Side-chain replacements in an antibody Fv against a Halomonas DUF2170 protein

The target is a DUF2170 family protein from Halomonas, possibly a single domain of it.

Target sequence: MTSITSIKNDIAEHVMWNLDLQHDCIRITNDDEIDVYLAHHGHQIIIESLLFESDAVIDSASLNDHILRTHQLLPLSSVGIKNIGGVDYYIAFGALSSTSSSQDIIHEIDVLMSNIPKFVSAYSDHIRVGEPA

Starting Fv, numbered sequentially along each chain: VH: EVQLQESGPSLVKPSQTLSLTCSVTGDTGNYLAGSWIRKFPGNKLEYMGYIKGFISPYYHPSLKSRISITRDTSKNQYYLQLNSVTTEDTATYYCARRLGKYWGQGTSVTVSS VL: DIVLTQSPATLSVTPGDSVSLSCRASQSVSNYLHWYQQKSHESPRLLIKYATRSISGIPSRFSGSGSGTDFTLSINSVETEDFGMYFCQQRYEDPFTFGGGTKLEIK

The two are predicted to dock like this:
């Protein structure tokens, strides 16, 4: 049975990331301070990271259409919206089978981390830069 | 190699706005993440806030009403604006990136009549 | 806010001595505790990240230990270039906070 603790232990010796086991996820942080959160639920491992708040988007209908047409162009990661603590965020995420190898999990995280700046850049024309939350 | 350079005035009058620029070389501007830290007389450091990608900037709660951190990715710069300064804002101001692996040289700002 | 208490405030030593600097957090910061050195008229320099991890270009005489609330920076055989201020910082939760610093000075 794969648990979140066993996933942390399996990948820890193979990565340069900081791993912090929280109650129901692993917080994974690289040297650029990009945070990825890994959770395990039933048959699925989800990794996810924040892109920007929904409130910062100039025209959500226009952005959402653009995302739906374009997010598949980056490998292994998808874009969605998630409510976290009462705030809607656009997030990038990847999904794996709970039976995935630690090598596959590491690769998915690595790709997600590399995709975060690319997604932000790709959608930045839709964002009100510098405005308060 | 990443390099940071602070620029801005060395003297600001009370009640005015302090505006500083951090110029970054050797790194991409599209995911420009960075922070502002200040050092008071007496060797006390304060983490003022950060900007990370296009997520709303985070500000220290004591500064939230008068601070703004913004960025211009085309110039590879990010900025600090501190409104309504008092003599208690006299400090050396630093920009820093990547957990403080990179620091600017610091700019000394005095708030005085 | 998470308060970091550094001790001692001042540490007077002779070059060649080995020293330990303490940082205590008011609540757990896991391993999100970082150490910086700042010499007079210089910018801070990252010495240790995530409590124990070395930084490329930092002499191996610097090492870190601890997790949770109690952290130590150790300097094995202090050299004359090591005198200055040492700060710990937590980046576990906002607002990120620094300790008050330890001054390492020549005896």
């Amino acid at each position: 049975m794969t648990s979140i603790t066993s996933i942390k232990n399996d990948i820890a010796e193979h990565v340069m990331w900081n791993l912090d086991l929280q109650h129901d996820c692993i917080r994974i942080t690289n040297d650029d301070e990009i945070d990825v959160y890994l959770a395990h639920h039933g048959h699925q491992i989800i990794i996810e990271s924040l892109l920007f708040e929904s409130d910062a988007v100039i025209d959500s209908a226009s952005l959402n259409d653009h995302i739906l047409r374009t997010h598949q162009l980056l490998p292994l990661s998808s874009v969605g919206i998630k409510n976290i603590g009462g705030v809607d965020y656009y997030i990038a995420f990847g999904a794996l089978s709970s039976t995935s190898s630690s090598q596959d999990i590491i690769h998915e995280i690595d790709v997600l981390m590399s995709n975060i700046p690319k997604f932000v850049s790709a959608y930045s024309d839709h964002i009100r830069v510098g405005e308060p939350a | 190699e990443v390099q940071l350079q602070e620029s801005g005035p060395s003297l600001v009058k009370p009640s005015q706005t302090l505006s500083l620029t951090c110029s970054v070389t050797g790194d991409t501007g599209n995911y420009l993440a960075g922070s502002w830290i200040r050092k008071f007389p007496g060797n006390k450091l304060e983490y003022m806030g950060y900007i990370k990608g296009f997520i709303s900037p985070y500000y220290h709660p004591s500064l939230k009403s008068r601070i703004s951190i913004t960025r211009d990715t085309s110039k590879n710069q990010y900025y600090l604006q501190l409104n309504s300064v008092t003599t208690e804002d006299t400090a050396t101001y630093y920009c820093a990136r990547r957990l403080g692996k990179y620091w600017g040289q610091g700019t000394s700002v005095t708030v005085s009549s | 806010d998470i308060v970091l208490t550094q001790s001692p405030a001042t540490l007077s030593v002779t070059p060649g001595d080995s020293v330990s600097l303490s940082c205590r957090a008011s609540q757990s910061v896991s391993n999100y505790l970082h150490w910086y050195q700042q010499k007079s008229h210089e910018s801070p320099r990252l010495l240790i990240k995530y409590a124990t991890r070395s930084i490329s270009g930092i002499p191996s005489r610097f090492s870190g230990s601890g997790s949770g609330t109690d952290f130590t920076l150790s300097i094995n055989s202090v050299e004359t270039e090591d005198f200055g201020m040492y700060f710990c910082q937590q980046r576990y939760e906002d607002p990120f906070t620094f300790g008050g610093g330890t001054k390492l000075e020549i005896k």

All structures and changes in binding described here are predictions, not measurements.

Q: VL Y32, in CDR-L1, hydrogen-bonds to target N18 and T29 and rests against D20 and R27. Is predicted binding stronger or weaker with VL Y32R?

A: Stronger, so this variant becomes the reference, the best design so far, on which further replacements are made. Arginine loses the N18 bond but keeps the other contacts and forms a salt bridge with target D20. That pairing probably outweighs the repulsion from target R27 nearby.

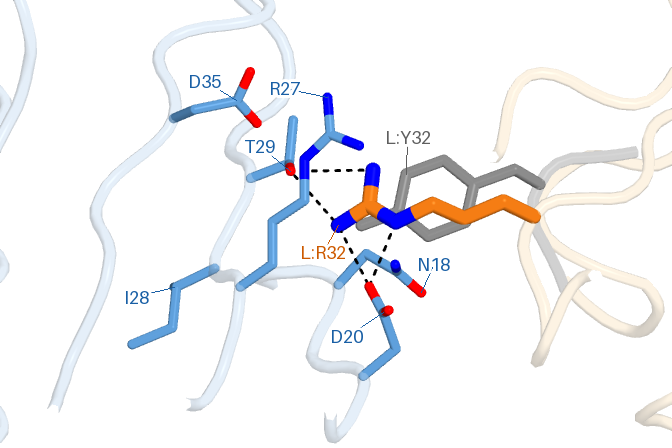
VL Y32R near target N18, D20, R27 and T29, with the old side chain gray, the new one orange and target residues blue. The close-ups each come from a single predicted structure, whose polar contacts are dashed; the text follows the consensus of the predictions, so the two can differ.

Q: VH F54, in CDR-H2, lies against target V120, S124 and I127. Good or bad for predicted binding: VH F54L?

A: Good, and the reference now includes it. Leucine keeps those contacts and adds target F52. A smaller, branched side chain may fit this largely hydrophobic patch better than a flat ring.

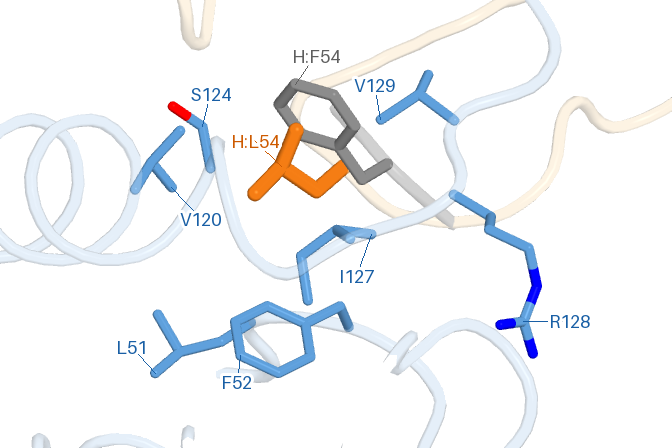
VH F54L among target F52, V120, S124 and I127.

Q: VH L99, in CDR-H3, hydrogen-bonds to target E33 through its own backbone. Would you expect VH L99S to give a stronger or weaker binder?

A: Neither; predicted binding is comparable, and leucine stays. Serine keeps the backbone bond and adds a side-chain bond to target E33, which may do little more than replace bonds to water.

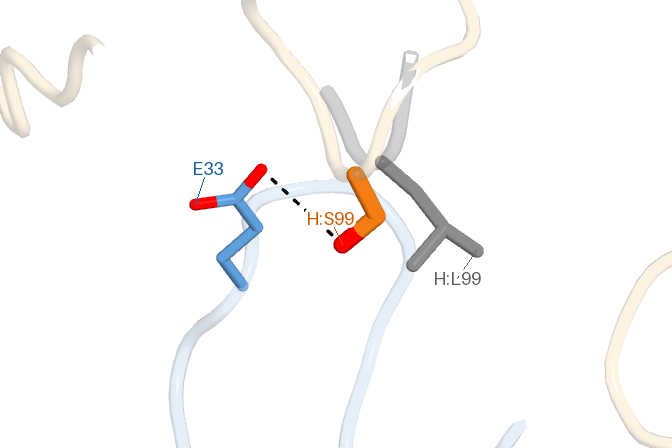
VH L99S beside target E33.

Q: VL R32 pairs with target D20, hydrogen-bonds to T29 and lies against R27. Is VL R32F predicted to be affinity-enhancing, affinity-reducing or neutral?

A: Affinity-reducing. Phenylalanine still touches target D20 and R27 but makes neither the salt bridge nor the hydrogen bond. Covering these polar groups without partnering them is the likely cost.

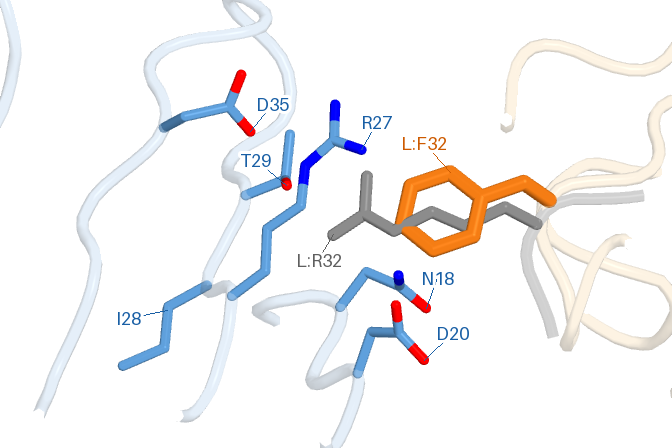
VL R32F near target D20, R27 and T29.

Q: VH L54 sits among target F52, V120, S124 and I127. Would VH L54Y be predicted to bind better or worse than the reference?

A: Worse. Tyrosine loses the contact with target F52, which phenylalanine also lacked, suggesting that aromatic rings fit this spot less well than leucine.

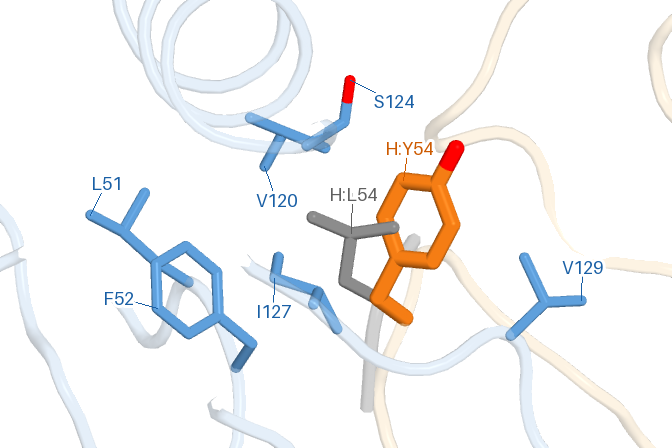
VH L54Y among target F52, V120, S124 and I127.

Q: VL K49, a framework residue, forms a salt bridge with target D31. Pick the word for predicted binding with VL K49Q: stronger or weaker?

A: Neither; about equal, so lysine remains. Glutamine only grazes target D31. The salt bridge may be worth little, or small contacts gained elsewhere may offset its loss.

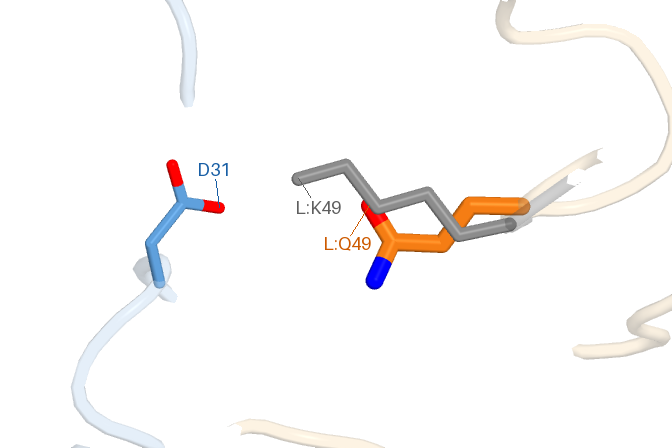
VL K49Q beside target D31.

Q: VL R53, in CDR-L2, hydrogen-bonds to the backbone of target M16. Good or bad for predicted binding: VL R53Y?

A: Bad. Tyrosine finds no lasting contact, and VL N31 loses its bond to the backbone of target L19. Arginine's long, flexible hydrogen-bond donor seems better able to reach the main chain here.

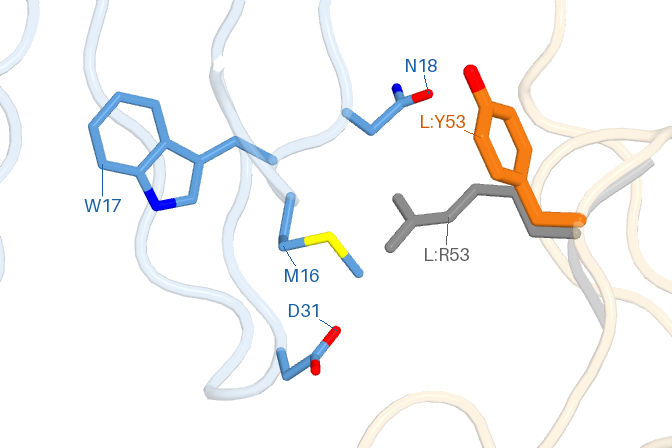
VL R53Y near target M16, W17 and N18.

Q: VL Y92, in CDR-L3, uses its backbone to hydrogen-bond to target R27. With VL Y92E, would you expect a stronger or weaker binder?

A: Weaker, by the prediction. Glutamate might seem a natural partner for target R27, yet it only brushes that residue and Q22, and the backbone bond disappears. Tyrosine may help hold the loop in position.

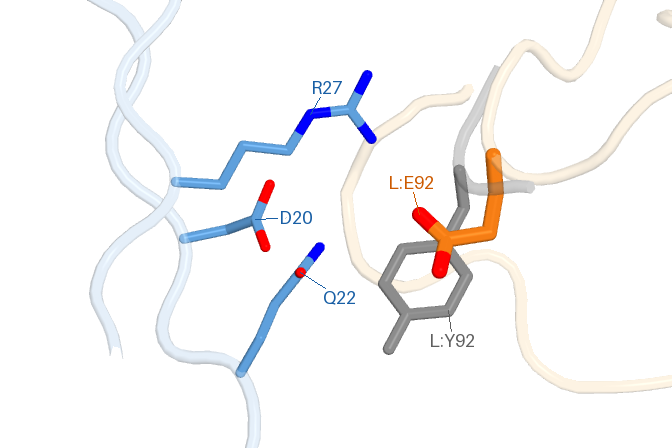
VL Y92E near target D20, Q22 and R27.

Q: VH A33, in CDR-H1, makes only glancing contact with target E33. Classify the predicted effect of VH A33K: affinity-enhancing, affinity-reducing or neutral?

A: Affinity-reducing, by a large margin. Despite the acidic residues nearby, lysine settles on no target partner, and VH Y31 loses contact with target I34 and I116. A long side chain probably lacks room here and disturbs the loop.

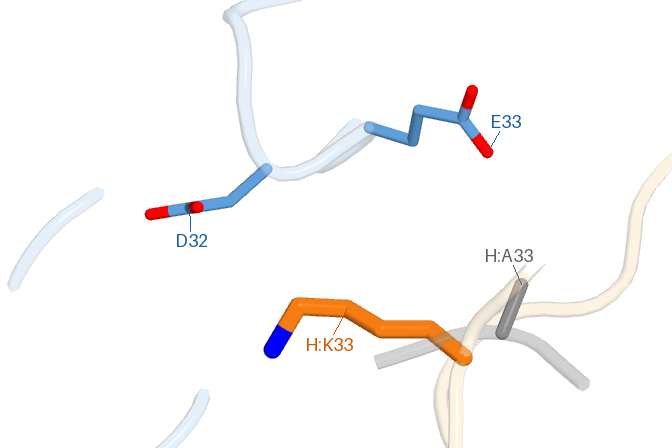
VH A33K near target D32 and E33.

Q: VH L99 has its backbone bond to target E33. Would VH L99Y be expected to bind better or worse than the reference?

A: Neither; about the same, and leucine is retained. Tyrosine preserves the bond and also leans on target D31. With three very different residues performing alike, the backbone appears to be what counts.

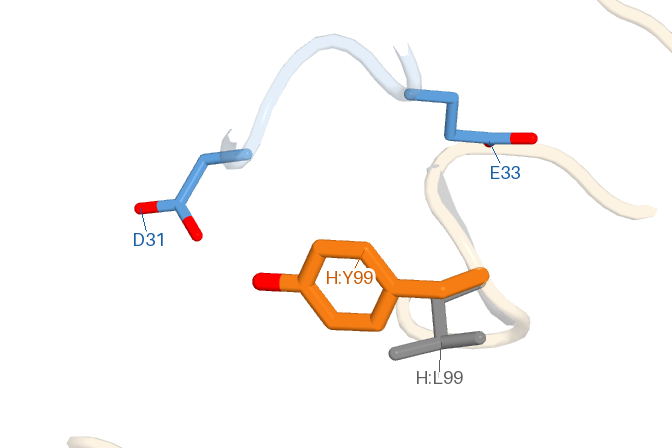
VH L99Y beside target D31 and E33.

Q: VL R32 contacts target D20, R27 and T29. Is predicted binding stronger or weaker with VL R32M?

A: Weaker. Methionine is long and flexible too, but merely touches target D20. Arginine outperforms tyrosine, phenylalanine and methionine here, which points to its charged tip.

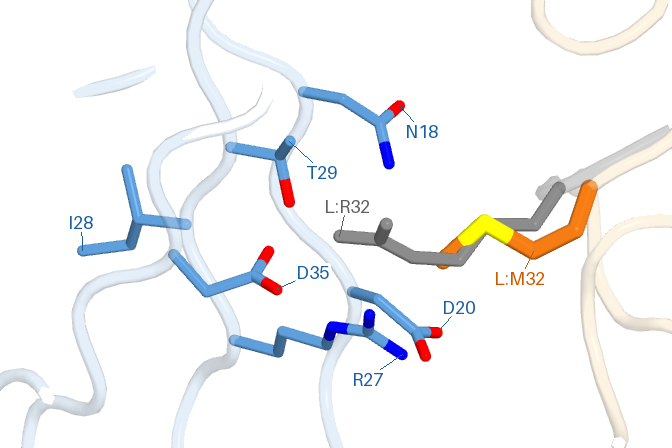
VL R32M near target D20, R27 and T29.

Q: VH N30, in CDR-H1, touches target V120. In CDR-H2, VH G53 has no regular contact and VH I55 touches target L50. Good or bad for predicted binding: VH N30T/G53L/I55L?

A: Good, and all three enter the reference. VH T30 has no persistent contact, but VH L53 reaches target I116 and V120 on a helix, while VH L55 spreads across the strand residues L50, L51, F52 and Y89. Burying more hydrophobic surface is a plausible reason, though no single replacement can be credited.

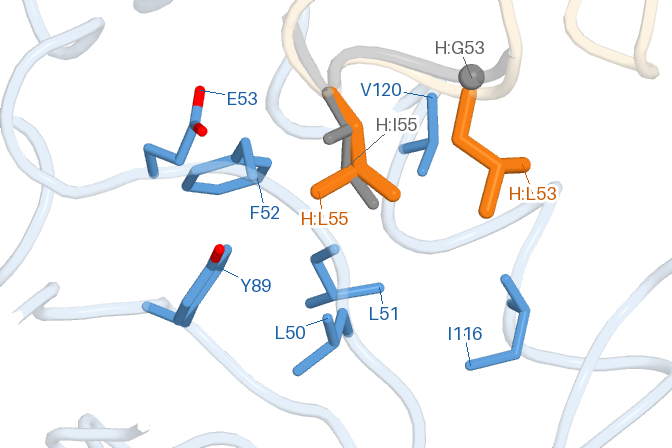
VH G53L and I55L near target L50, L51, F52, Y89, I116 and V120.

Q: VH L54, now flanked by leucines, contacts target F52, V120, S124, I127 and V129. In this setting, would you expect VH L54Y to give a stronger or weaker binder?

A: Much weaker, in the prediction. Tyrosine loses target F52 and V129, and CDR-H1's contacts rearrange, with VH Y31 leaving target V120 for D32 and I34. The fuller interface may leave even less room for a ring.

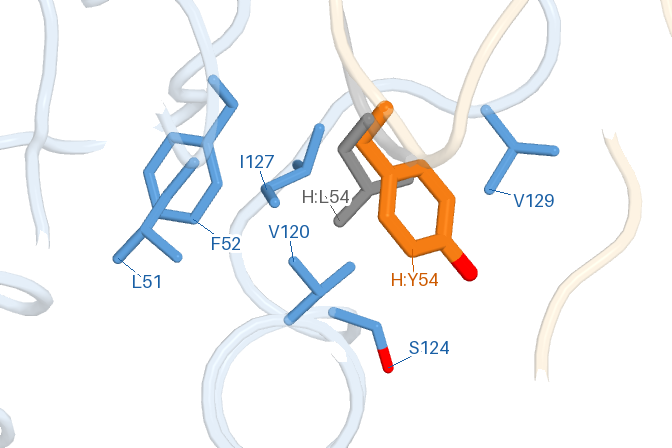
VH L54Y among target F52, V120, S124, I127 and V129.

Q: VH L32, in CDR-H1, touches target D32, VH L54 fills its hydrophobic patch, and VH L55 covers target L50, L51, F52 and Y89. Is VH L32A/L54Y/L55F predicted to be affinity-enhancing, affinity-reducing or neutral?

A: Affinity-reducing. VH A32 only skims target E33, and VH F55 keeps leucine's contacts while adding target E53. VH Y54 gains a backbone-to-backbone bond with target E53 but loses S124 and V129. Tyrosine is a suspect, given its cost alone, but the other two effects cannot be separated.

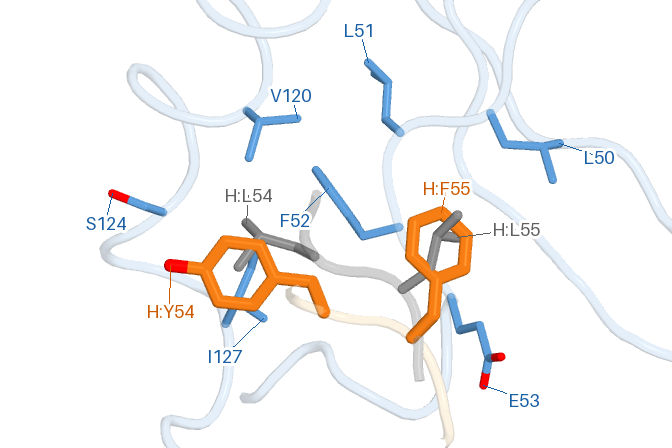
VH L54Y and L55F near target L50, F52, E53, V120 and I127.

Q: VH Y31 rests on target V120 and S121 and hydrogen-bonds to S124, VH L54 occupies the adjoining patch, and VL Y50, in CDR-L2, touches target N18. Would VH Y31I/L54K with VL Y50E be predicted to bind better or worse than the reference?

A: Far worse. VH I31 has no stable contact, VH K54 retains only target F52 and V120, and VL E50 still touches target N18. VH also loses contacts with target G130 and P132. Stripping contacts from the helix and placing a charge on a hydrophobic patch could both contribute.

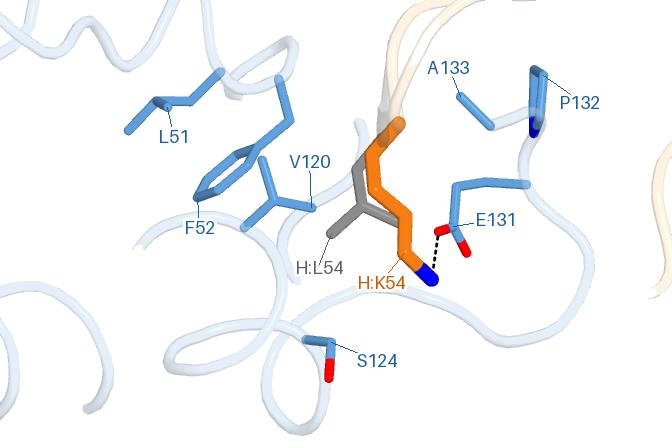
VH L54K near target F52, V120 and S124.

Q: VH R98, in CDR-H3, forms a salt bridge with target D32 and bonds to E33 through its own backbone. Is predicted binding stronger or weaker with VH R98N?

A: Neither; about equal, so arginine stays. Asparagine keeps the backbone bond and hydrogen-bonds to target D32 and the backbone of D31, which may compensate for the salt bridge.

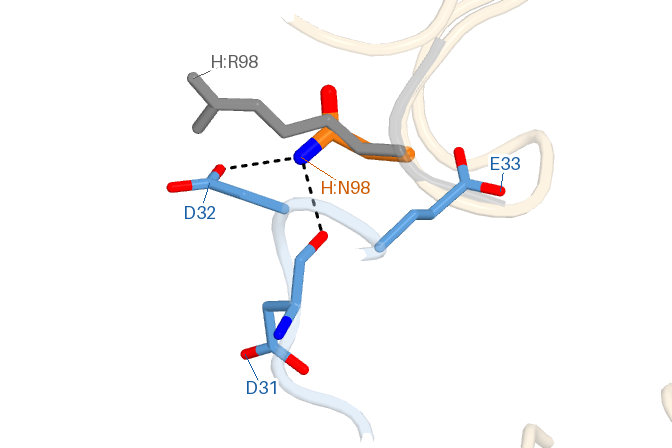
VH R98N beside target D31, D32 and E33.

The best design overall carries VH N30T/G53L/F54L/I55L and VL Y32R. It is predicted to bind far better than the starting Fv, and its interface is modelled with confidence.

Final sequence: VH: EVQLQESGPSLVKPSQTLSLTCSVTGDTGTYLAGSWIRKFPGNKLEYMGYIKLLLSPYYHPSLKSRISITRDTSKNQYYLQLNSVTTEDTATYYCARRLGKYWGQGTSVTVSS VL: DIVLTQSPATLSVTPGDSVSLSCRASQSVSNRLHWYQQKSHESPRLLIKYATRSISGIPSRFSGSGSGTDFTLSINSVETEDFGMYFCQQRYEDPFTFGGGTKLEIK

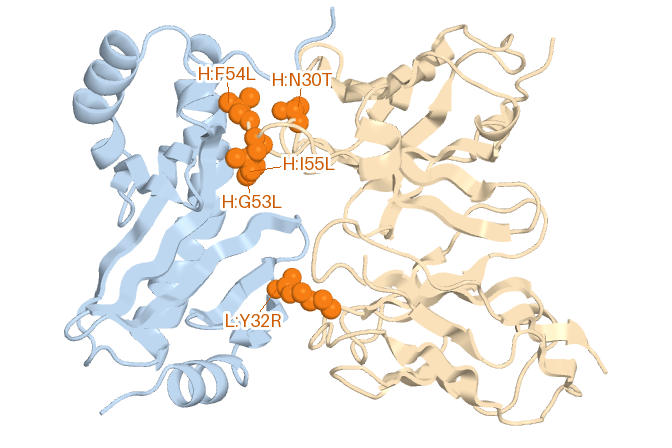
The whole final complex, with the target pale blue, the Fv pale orange and side chains that differ from the start as orange spheres.

Against this target, the predictions favor nonpolar coverage of the surface spanning L50, F52, Y89, I116, V120, I127 and V129. Leucines at VH 53, 54 and 55 supply it, with direct evidence for VH 54 and joint evidence for the other two. Beside them, VH Y31 contacts the target helix.

On the polar surface, they favor arginine at VL 32 to pair with target D20, arginine at VL 53 to reach the backbone of M16 and W17, and tyrosine over glutamate at VL 92. VH K52 and VL R91 keep untested salt bridges to target D35 and E33. VH 98, VH 99 and VL 49, facing target D31 to E33, tolerate the alternatives tried.

The predictions argue against aromatic rings at VH 54, uncharged side chains at VL 32, and lysine in place of the small alanine at VH 33. An opposite charge on the target nearby is not enough: a charged side chain appears to help only where it fits and reaches its partner.